# Minibinder mutations against a Pirellulaceae response regulator

A phenylalanine on one of the target's helices is the most distinctive residue of this site, an aromatic ring set among aliphatic, polar and charged neighbours. The target is a two-component response regulator protein from Pirellulaceae, possibly just one domain of it, and the binder is an 87-residue minibinder. All structures and binding outcomes here are computer predictions, and none was measured.

Target sequence: MQSLHVLVIEDDVDFANTLEMTLRASHHHVTVTHNWLSVMAKLRTDDFDLIVADVETPTGNGLTALEFLNQDDAVAKIEKVFVTGRDDAETMRRCREMNAAYLHKTPRVFAELDEFVRSICNTPARVHA

Starting binder: NSMNFAELDPNDPNLEAKIDERVREVVDLEFESGEETYPPPDPSLSEEERRRILRDAFSRYVKFLLKNGKDLTALDRHRERLRRRLQ

Predicted structure:
């Protein structure tokens, strides 16, 4: 029953469409963007519960972009999950430092994302450890 | 007289104006290329308001990248991608 407002940043259109369809099938409201500049503008005008982000984008590293955006406390409170083909230790470490979930782009990632989002719906507030 | 973001000098006394120039160019390219229309625009905002919001957000991001010594070359590549789309 709980619907989230989800902001997706993914430059691969087919992958982004599949993320969108997966989330909409669970009755979430989804806004899809393809670059971080669009994200920055959208966060000025709309509220979101979750950001689903790729690390590698045409306008730069998504971890760096979210580090910038998290300087706004309202954005910092938004749940974050990185869905990415990167699997290096530095990327994973930076996700952990940001308190963002990390999902590797495998065929199972859509099911894993759906499970992660369900866990957010059941835990309306997170406390930083 | 380069318009590249990667060549901006954080100690330039005219830094703000040079950021504004480069940001205005990219924002204009976003709108001319149709890139800004995805995601669909907010119907309650005029085009001028949308341009202003994007210019402001982008300028702040450039300042952040410079302050933190981050690589700006992705922004220059994005500008060139937008220009190619218009050709």
């Amino acid at each position: 029953m709980q619907s989230l407002h989800v902001l997706v940043i993914e430059d691969d259109v087919d992958f982004a469409n599949t993320l969108e369809m997966t989330l909409r099938a669970s009755h979430h409201h989804v806004t899809v963007t393809h670059n971080w500049l669009s994200v920055m503008a959208k966060l000025r005008t709309d509220d979101f519960d979750l950001i689903v982000a790729d690390v590698e984008t045409p306008t730069g590293n998504g971890l760096t972009a979210l580090e910038f955006l998290n300087q706004d406390d309202a954005v910092a409170k938004i749940e974050k999950v990185f869905v990415t083909g990167r699997d290096d230790a530095e990327t994973m470490r930076r996700c952990r430092e940001m308190n963002a979930a990390y999902l590797h782009k495998t065929p199972r990632v859509f099911a894993e994302l759906d499970e992660f989002v369900r866990s957010i719906c059941n835990t309306p507030a997170r406390v930083h450890a | 007289n380069s318009m590249n973001f990667a060549e901006l000098d954080p100690n330039d006394p005219n830094l703000e104006a040079k950021i504004d120039e480069r940001v205005r160019e990219v924002v204009d390219l976003e709108f001319e290329s149709g890139e800004e229309t995805y995601p669909p625009p907010d119907p309650s905002l005029s085009e001028e308001e949308r341009r202003r919001i994007l210019r402001d957000a982008f300028s702040r991001y450039v300042k952040f990248l410079l302050k933190n010594g981050k690589d700006l070359t992705a922004l220059d590549r994005h500008r060139e991608r937008l220009r190619r789309r218009l050709q």

In the starting model, binder helix 2 set R60, Y61 and F64 against that phenylalanine, target F68, and also covered target L37 and M40. A binder loop ran past target T31 to N35, while helix 3 rested on target T59.

Each mutant was built on and compared with the template, meaning the best design up to that point. Mutations always refer to the binder.

## D42S, A57M and H78F

The D42S, A57M and H78F mutant ranked better than the starting design. Loop residue D42 had sat near target D46, and serine removed that pairing of negative charges. In helix 2, M57 kept alanine's contact with target M40 and extended to F68. In helix 3, F78 spread from target T59 onto N35 and P58. Less repulsion and more buried surface could both have helped, although binder E35 lost its hydrogen bond to target N35. This mutant became the template.

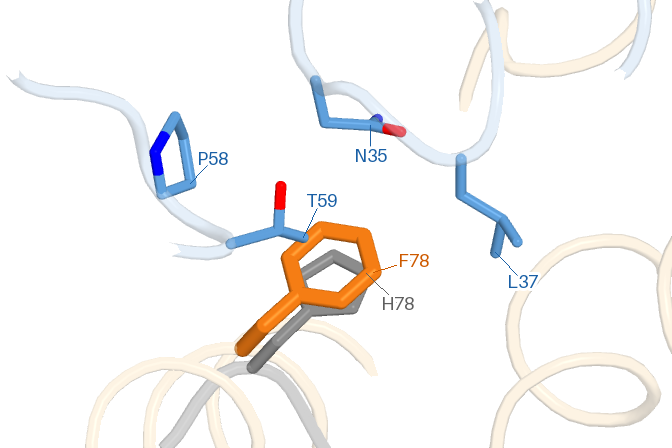
H78F beside target N35, L37, P58 and T59, with the old side chain gray, the new one orange and target residues blue. These views use one predicted model apiece and draw its polar contacts as dashes; the discussion ignores those that don't recur across predictions.

## E36D, F58M and R60F

Combining E36D, F58M and R60F gave a large predicted loss, and the binder could not be placed reliably. In helix 2, F58 had rested on target L37 and R60 on target F68, while loop residue E36 had no lasting contact. Either helix change might have disturbed the fit, even though both new side chains were hydrophobic.

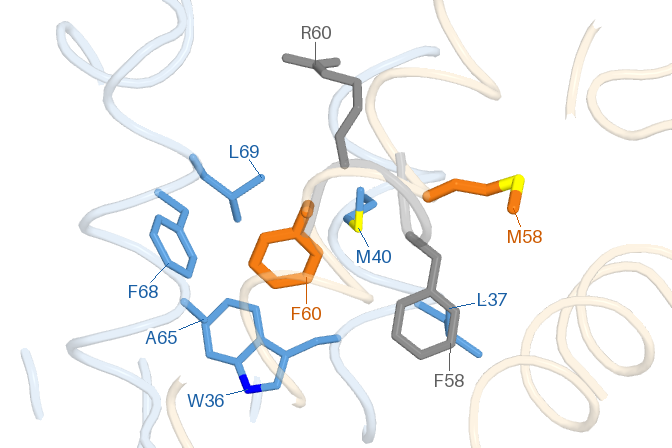
R60F and F58M near target L37, M40, A65 and F68.

## T37V and L75V

T37V with L75V ranked far worse, leaving the binding mode uncertain. L75 in helix 3 had lain against target T59, and valine is shorter and less suited to a helix. T37 in the loop had no stable partner. These contacts do little to explain so large a drop.

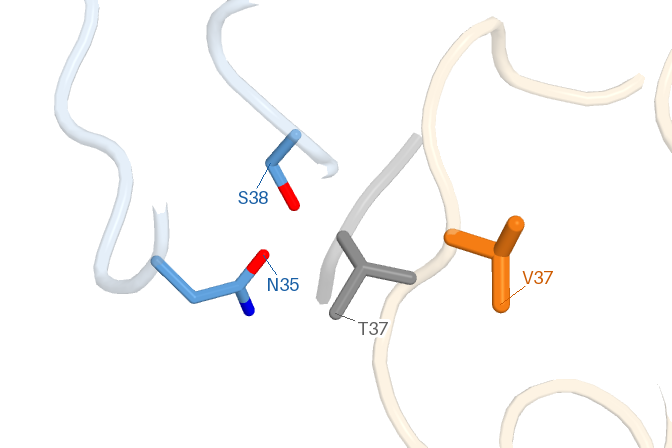
T37V near target N35 and S38.

## M57F, F58S and F78M

M57F, F58S and F78M together were expected to reduce affinity. F57 added target R44 and L69 to methionine's contacts, but S58 only grazed target L37, which the ring had covered. M78 traded target P58 for L37, and binder L75 left target T59. New contacts from binder R77 and R81 to target P58 and T59 apparently did not compensate.

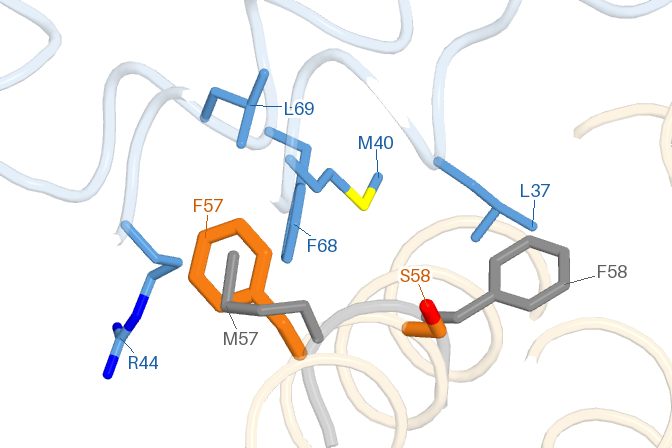
M57F and F58S with target L37, M40, R44, F68 and L69.

## T37K, P39Y and Y61N

The mutant carrying T37K, P39Y and Y61N was a much poorer predicted binder, with no dependable complex. Y61 had covered target M40, A65 and F68, a nonpolar patch that a small, polar asparagine would probably fill badly. The loop also lost the proline that had leaned on target K42, and gained a charge at position 37.

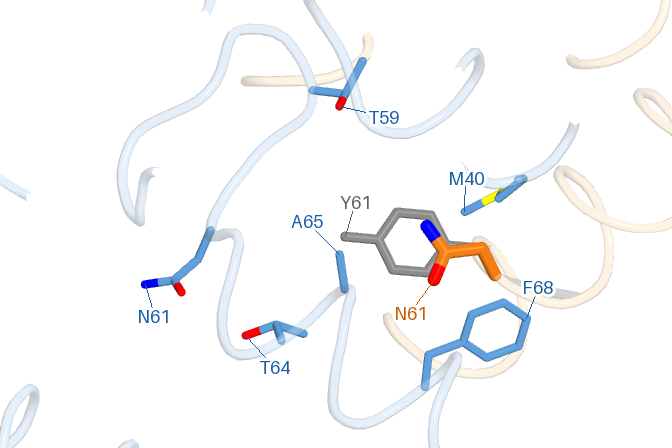
Y61N laid onto the template's pose, near target M40, A65 and F68.

## P39S, Y61E and F64L

A large predicted loss followed P39S, Y61E and F64L, and the binder sat in a different orientation. E61 met target L37 instead of the patch under the tyrosine. L64 met target T59, whereas F64 had covered E67, F68 and Q71. S39 left target K42 and just brushed R44. Removing two rings from around target F68 plausibly unseated helix 2.

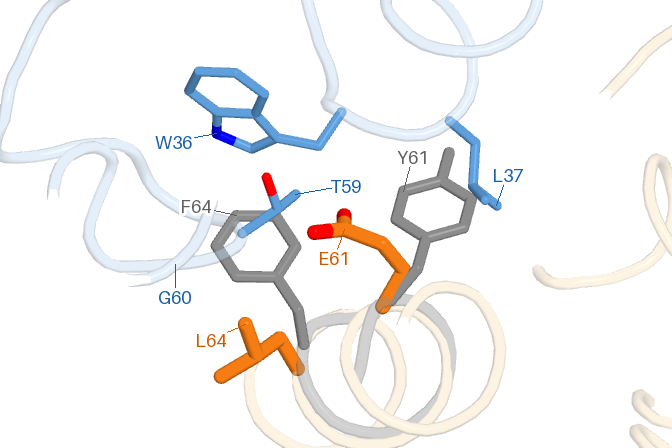
Y61E and F64L, with the old binder laid onto the new pose, near target W36, L37, T59 and G60.

## T37K and Y61R

Pairing T37K with Y61R ranked far worse and produced no convincing placement. Arginine is long, but it would bring a charge to target M40, A65 and F68 in place of an aromatic ring. That seemed the likelier cause, since T37 had no regular contact, though the lysine could also have mattered.

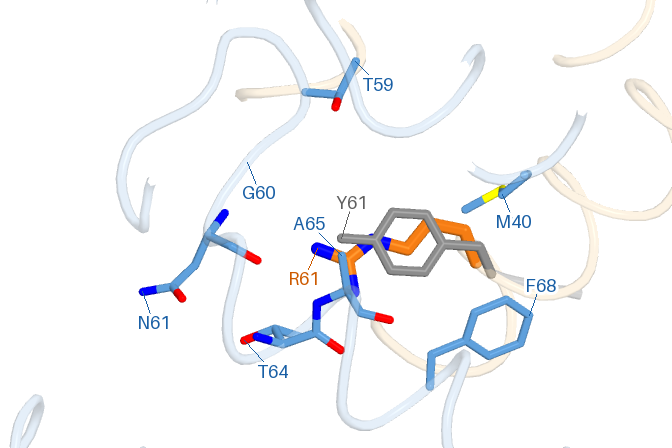
Y61R laid onto the template's pose, near target M40, A65 and F68.

## F58L, F64L and R81K

F58L, F64L and R81K were expected to reduce affinity sharply, and the complex became uncertain. F58 had covered target L37, F64 had covered target E67, F68 and Q71, and R81 in helix 3 had lain on target P58. Each mutation kept the residue's broad chemistry but removed a flat group, suggesting that shape mattered too.

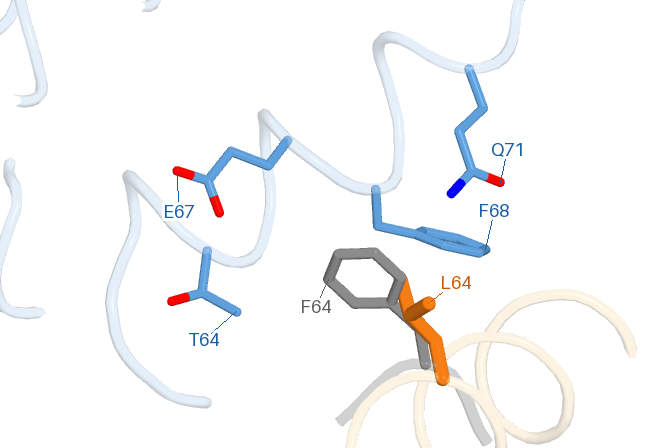
F64L beside target T64, E67, F68 and Q71.

## T37A, M57F and F78H

With T37A, M57F and F78H, the design ranked far worse and had no well-defined position on the target. T37 had been free of lasting contacts. Phenylalanine replaced the flexible methionine over target M40 and F68, and the more polar histidine returned over target N35, P58 and T59. Undoing these two earlier mutations' packing may have been costly.

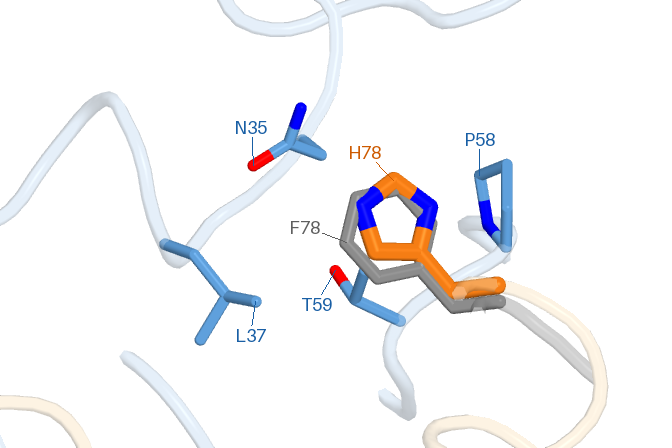
F78H beside target N35, L37, P58 and T59.

## E30M, L54I and K70L

E30M, L54I and K70L yielded a large predicted gain. In helix 1, M30 stayed on target L37, offering a nonpolar partner where glutamate had been. In helix 2, I54 kept target A41 but gave up L37. Loop residue L70 hardly reached target T64, yet removed a positive charge near target R94. Binder E35 regained its hydrogen bond to target N35, E36 bonded to target S38, and I53 met target A41.

Both charge removals were plausible contributors, but neither was tested alone. All three mutations entered the template.

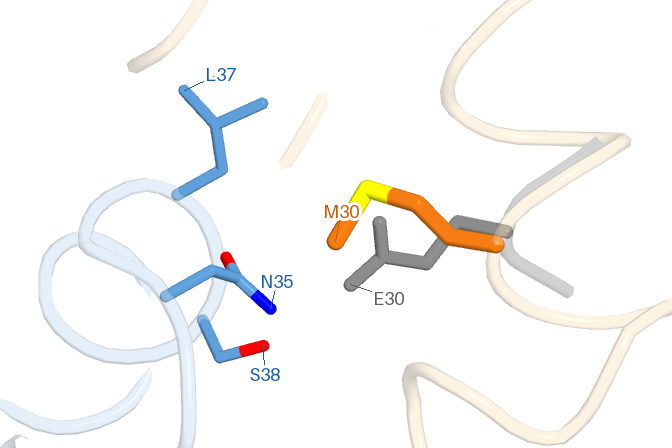
E30M near target N35, L37 and S38.

## M30I, E35S and Y61I

M30I, E35S and Y61I made a far poorer predicted binder that could not be positioned with confidence. M30 had touched target L37, and loop residue E35 had hydrogen-bonded to target N35, a long reach for serine. Isoleucine kept position 61 hydrophobic, but may have been too compact to span target M40, A65 and F68.

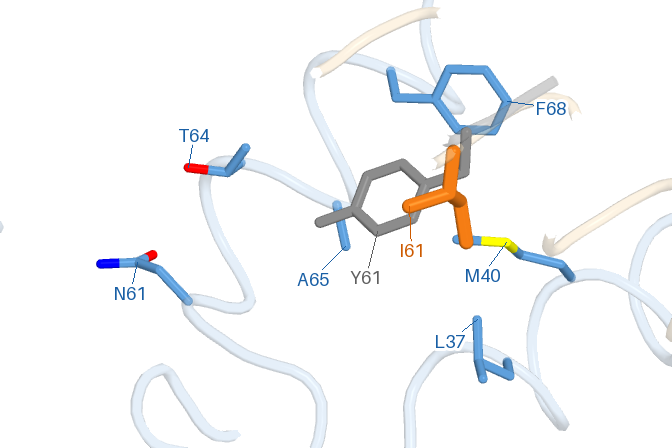
Y61I laid onto the template's pose, near target L37, M40, A65 and F68.

## D56E, Y61R and R81Q

The D56E, Y61R and R81Q mutant ranked far worse, with its binding mode unresolved. D56 in helix 2 had formed a salt bridge with target R44, which glutamate might preserve. Glutamine, however, could not supply R81's salt bridge to target D11, and arginine again displaced the ring over the nonpolar patch.

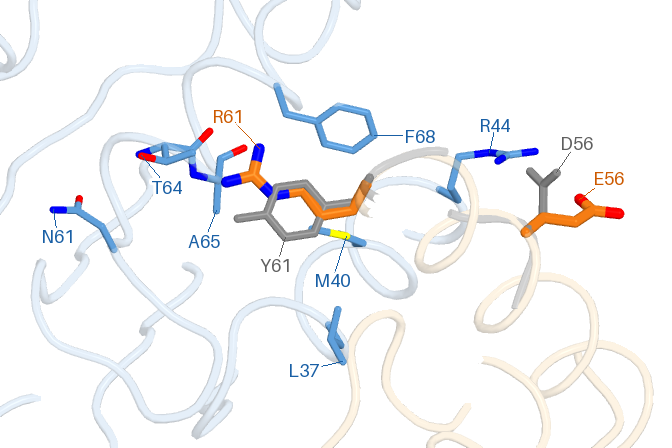
Y61R and D56E laid onto the template's pose, near target M40, R44 and F68.

## S33L, E35V and R81E

S33L, E35V and R81E were expected to lower affinity greatly. Position 33 in helix 1 made no lasting contact before or after. V35 lost the hydrogen bond and only skimmed target N35 and S38. E81 lost both target D11 and P58, as might be expected when an acid replaces the positive half of a salt bridge.

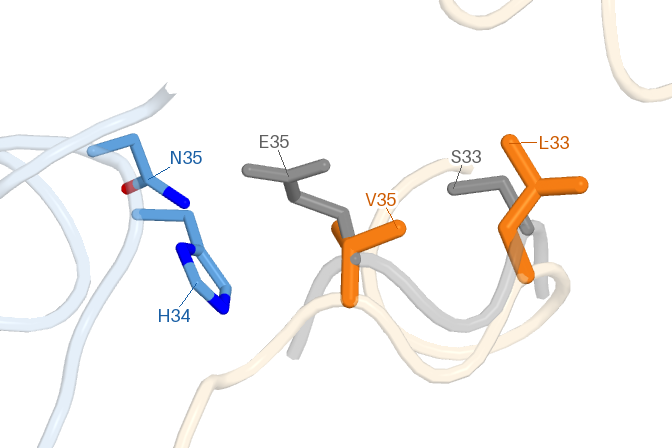
E35V and S33L near target H34 and N35.

## V26R, F58W and R81Y

A steep predicted loss came with V26R, F58W and R81Y, and no trustworthy complex emerged. V26 in helix 1 had grazed target L37, and F58 had rested on it. Arginine and tryptophan may have crowded that leucine, while tyrosine lacked the charge to pair with target D11.

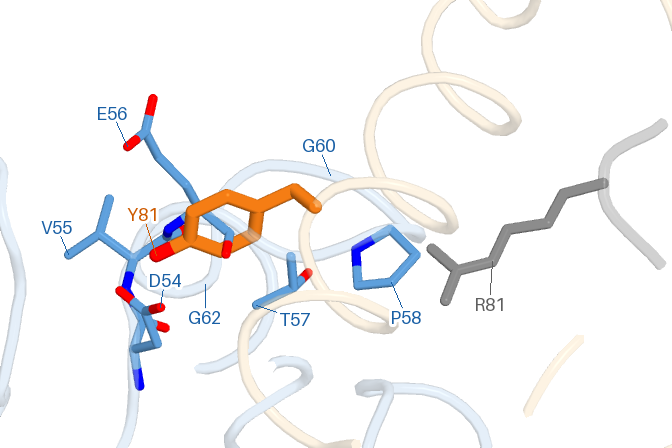
R81Y laid onto the template's pose, near target D54, E56 and P58.

## E36D and L70Y

E36D with L70Y was expected to enhance affinity. E36 had hydrogen-bonded to target S38, and D36 made backbone hydrogen bonds with both N35 and S38. Where leucine had scarcely met target T64, Y70 lay against T64 and E67 and hydrogen-bonded to E67. Tyrosine's reach and hydroxyl seemed to suit this polar edge.

Binder Y38 also gained target A41 and a hydrogen bond to T45, and P39 reached target T31, while binder L45 and I54 lost contacts. Neither mutation could be credited alone, and both were carried into the template.

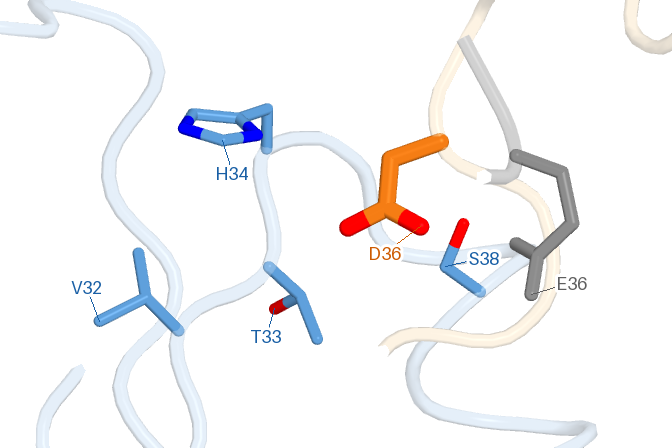
E36D near target V32, T33, H34 and S38.

## P41K, F58V and L75Y

P41K, F58V and L75Y ranked far worse. P41 had brushed target T31 and K42, whereas K41 lay against target D46. V58 still touched target L37, and Y75 added L37 to its T59 contact. However, binder D36 lost its bond to target N35, Y38 its bond to T45, and P39 its contact with T31. Removing a rigid proline may have loosened the loop.

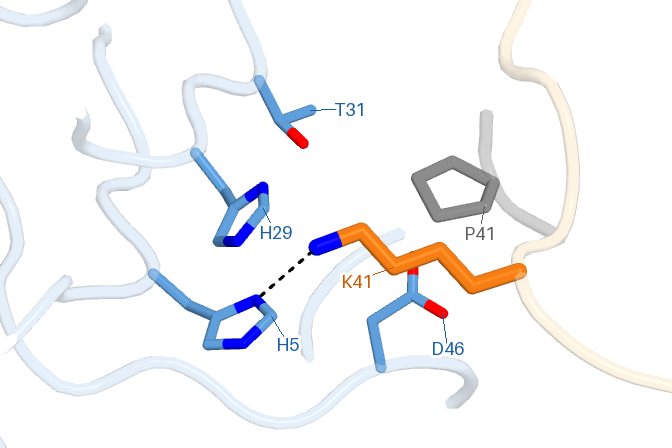
P41K, with the old binder laid onto the new pose, near target H5, H29, T31 and D46.

## T37W, L45Y and F78M

The T37W, L45Y and F78M mutant was a much poorer predicted binder. Two lightly engaged loop positions gained contacts, W37 through backbone hydrogen bonds with target N35 and S38, and Y45 against target T45. Yet M78 and binder E35 both lost target N35, and binder Y38 lost target A41 and its bond to T45. The new contacts appeared to come at the expense of existing ones.

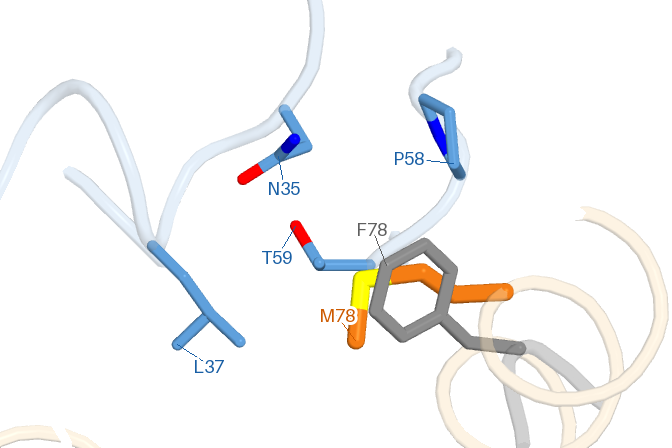
F78M beside target N35, L37, P58 and T59.

## S42D, R77E and F78L

S42D, R77E and F78L brought a large predicted loss and an unreliable placement. S42 had only grazed target K42, and aspartate may have restored the repulsion from target D46. R77 in helix 3 had no steady partner. Leucine offered less surface than the ring spanning target N35, L37, P58 and T59.

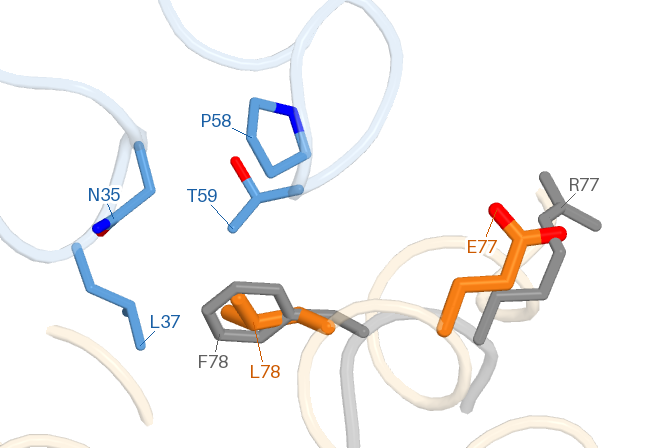
F78L and R77E beside target N35, L37, P58 and T59.

## What the predictions favor

The best design carried E30M, E36D, D42S, L54I, A57M, K70Y and H78F. It ranked far better than the start, with a confidently modelled interface.

Final binder: NSMNFAELDPNDPNLEAKIDERVREVVDLMFESGEDTYPPPSPSLSEEERRRIIRDMFSRYVKFLLKNGYDLTALDRFRERLRRRLQ

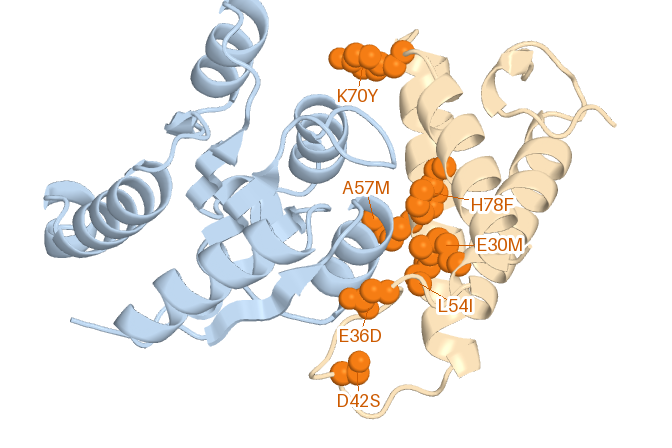
The final complex, with the target pale blue, the binder pale orange and side chains that differ from the start as orange spheres.

Because mutations always came in groups, preferences at single positions remain inferences. The predictions favored a hydrophobic core on helix 2, with M57, Y61 and F64 around target F68 and the first two also covering M40. Every mutant lacking Y61 ranked far worse. Target L37 was best served by nonpolar M30 and F58, with F78 bridging from it to target P58 and T59, and L75 alongside.

At the rim, the favored design paired binder D56 with target R44, R81 with D11, and Y70 with E67. Its loop held E35 and D36 against target N35, Y38 against T45, and P39 against K42, with proline retained at 41.

The predictions argued against replacing the aromatic residues at 58, 61, 64 and 78, removing the arginine at 81, or adding bulk that disturbs the loop's hydrogen bonds. They also favored avoiding an acid at binder position 42, near target D46, and a positive charge at position 70, near target R94.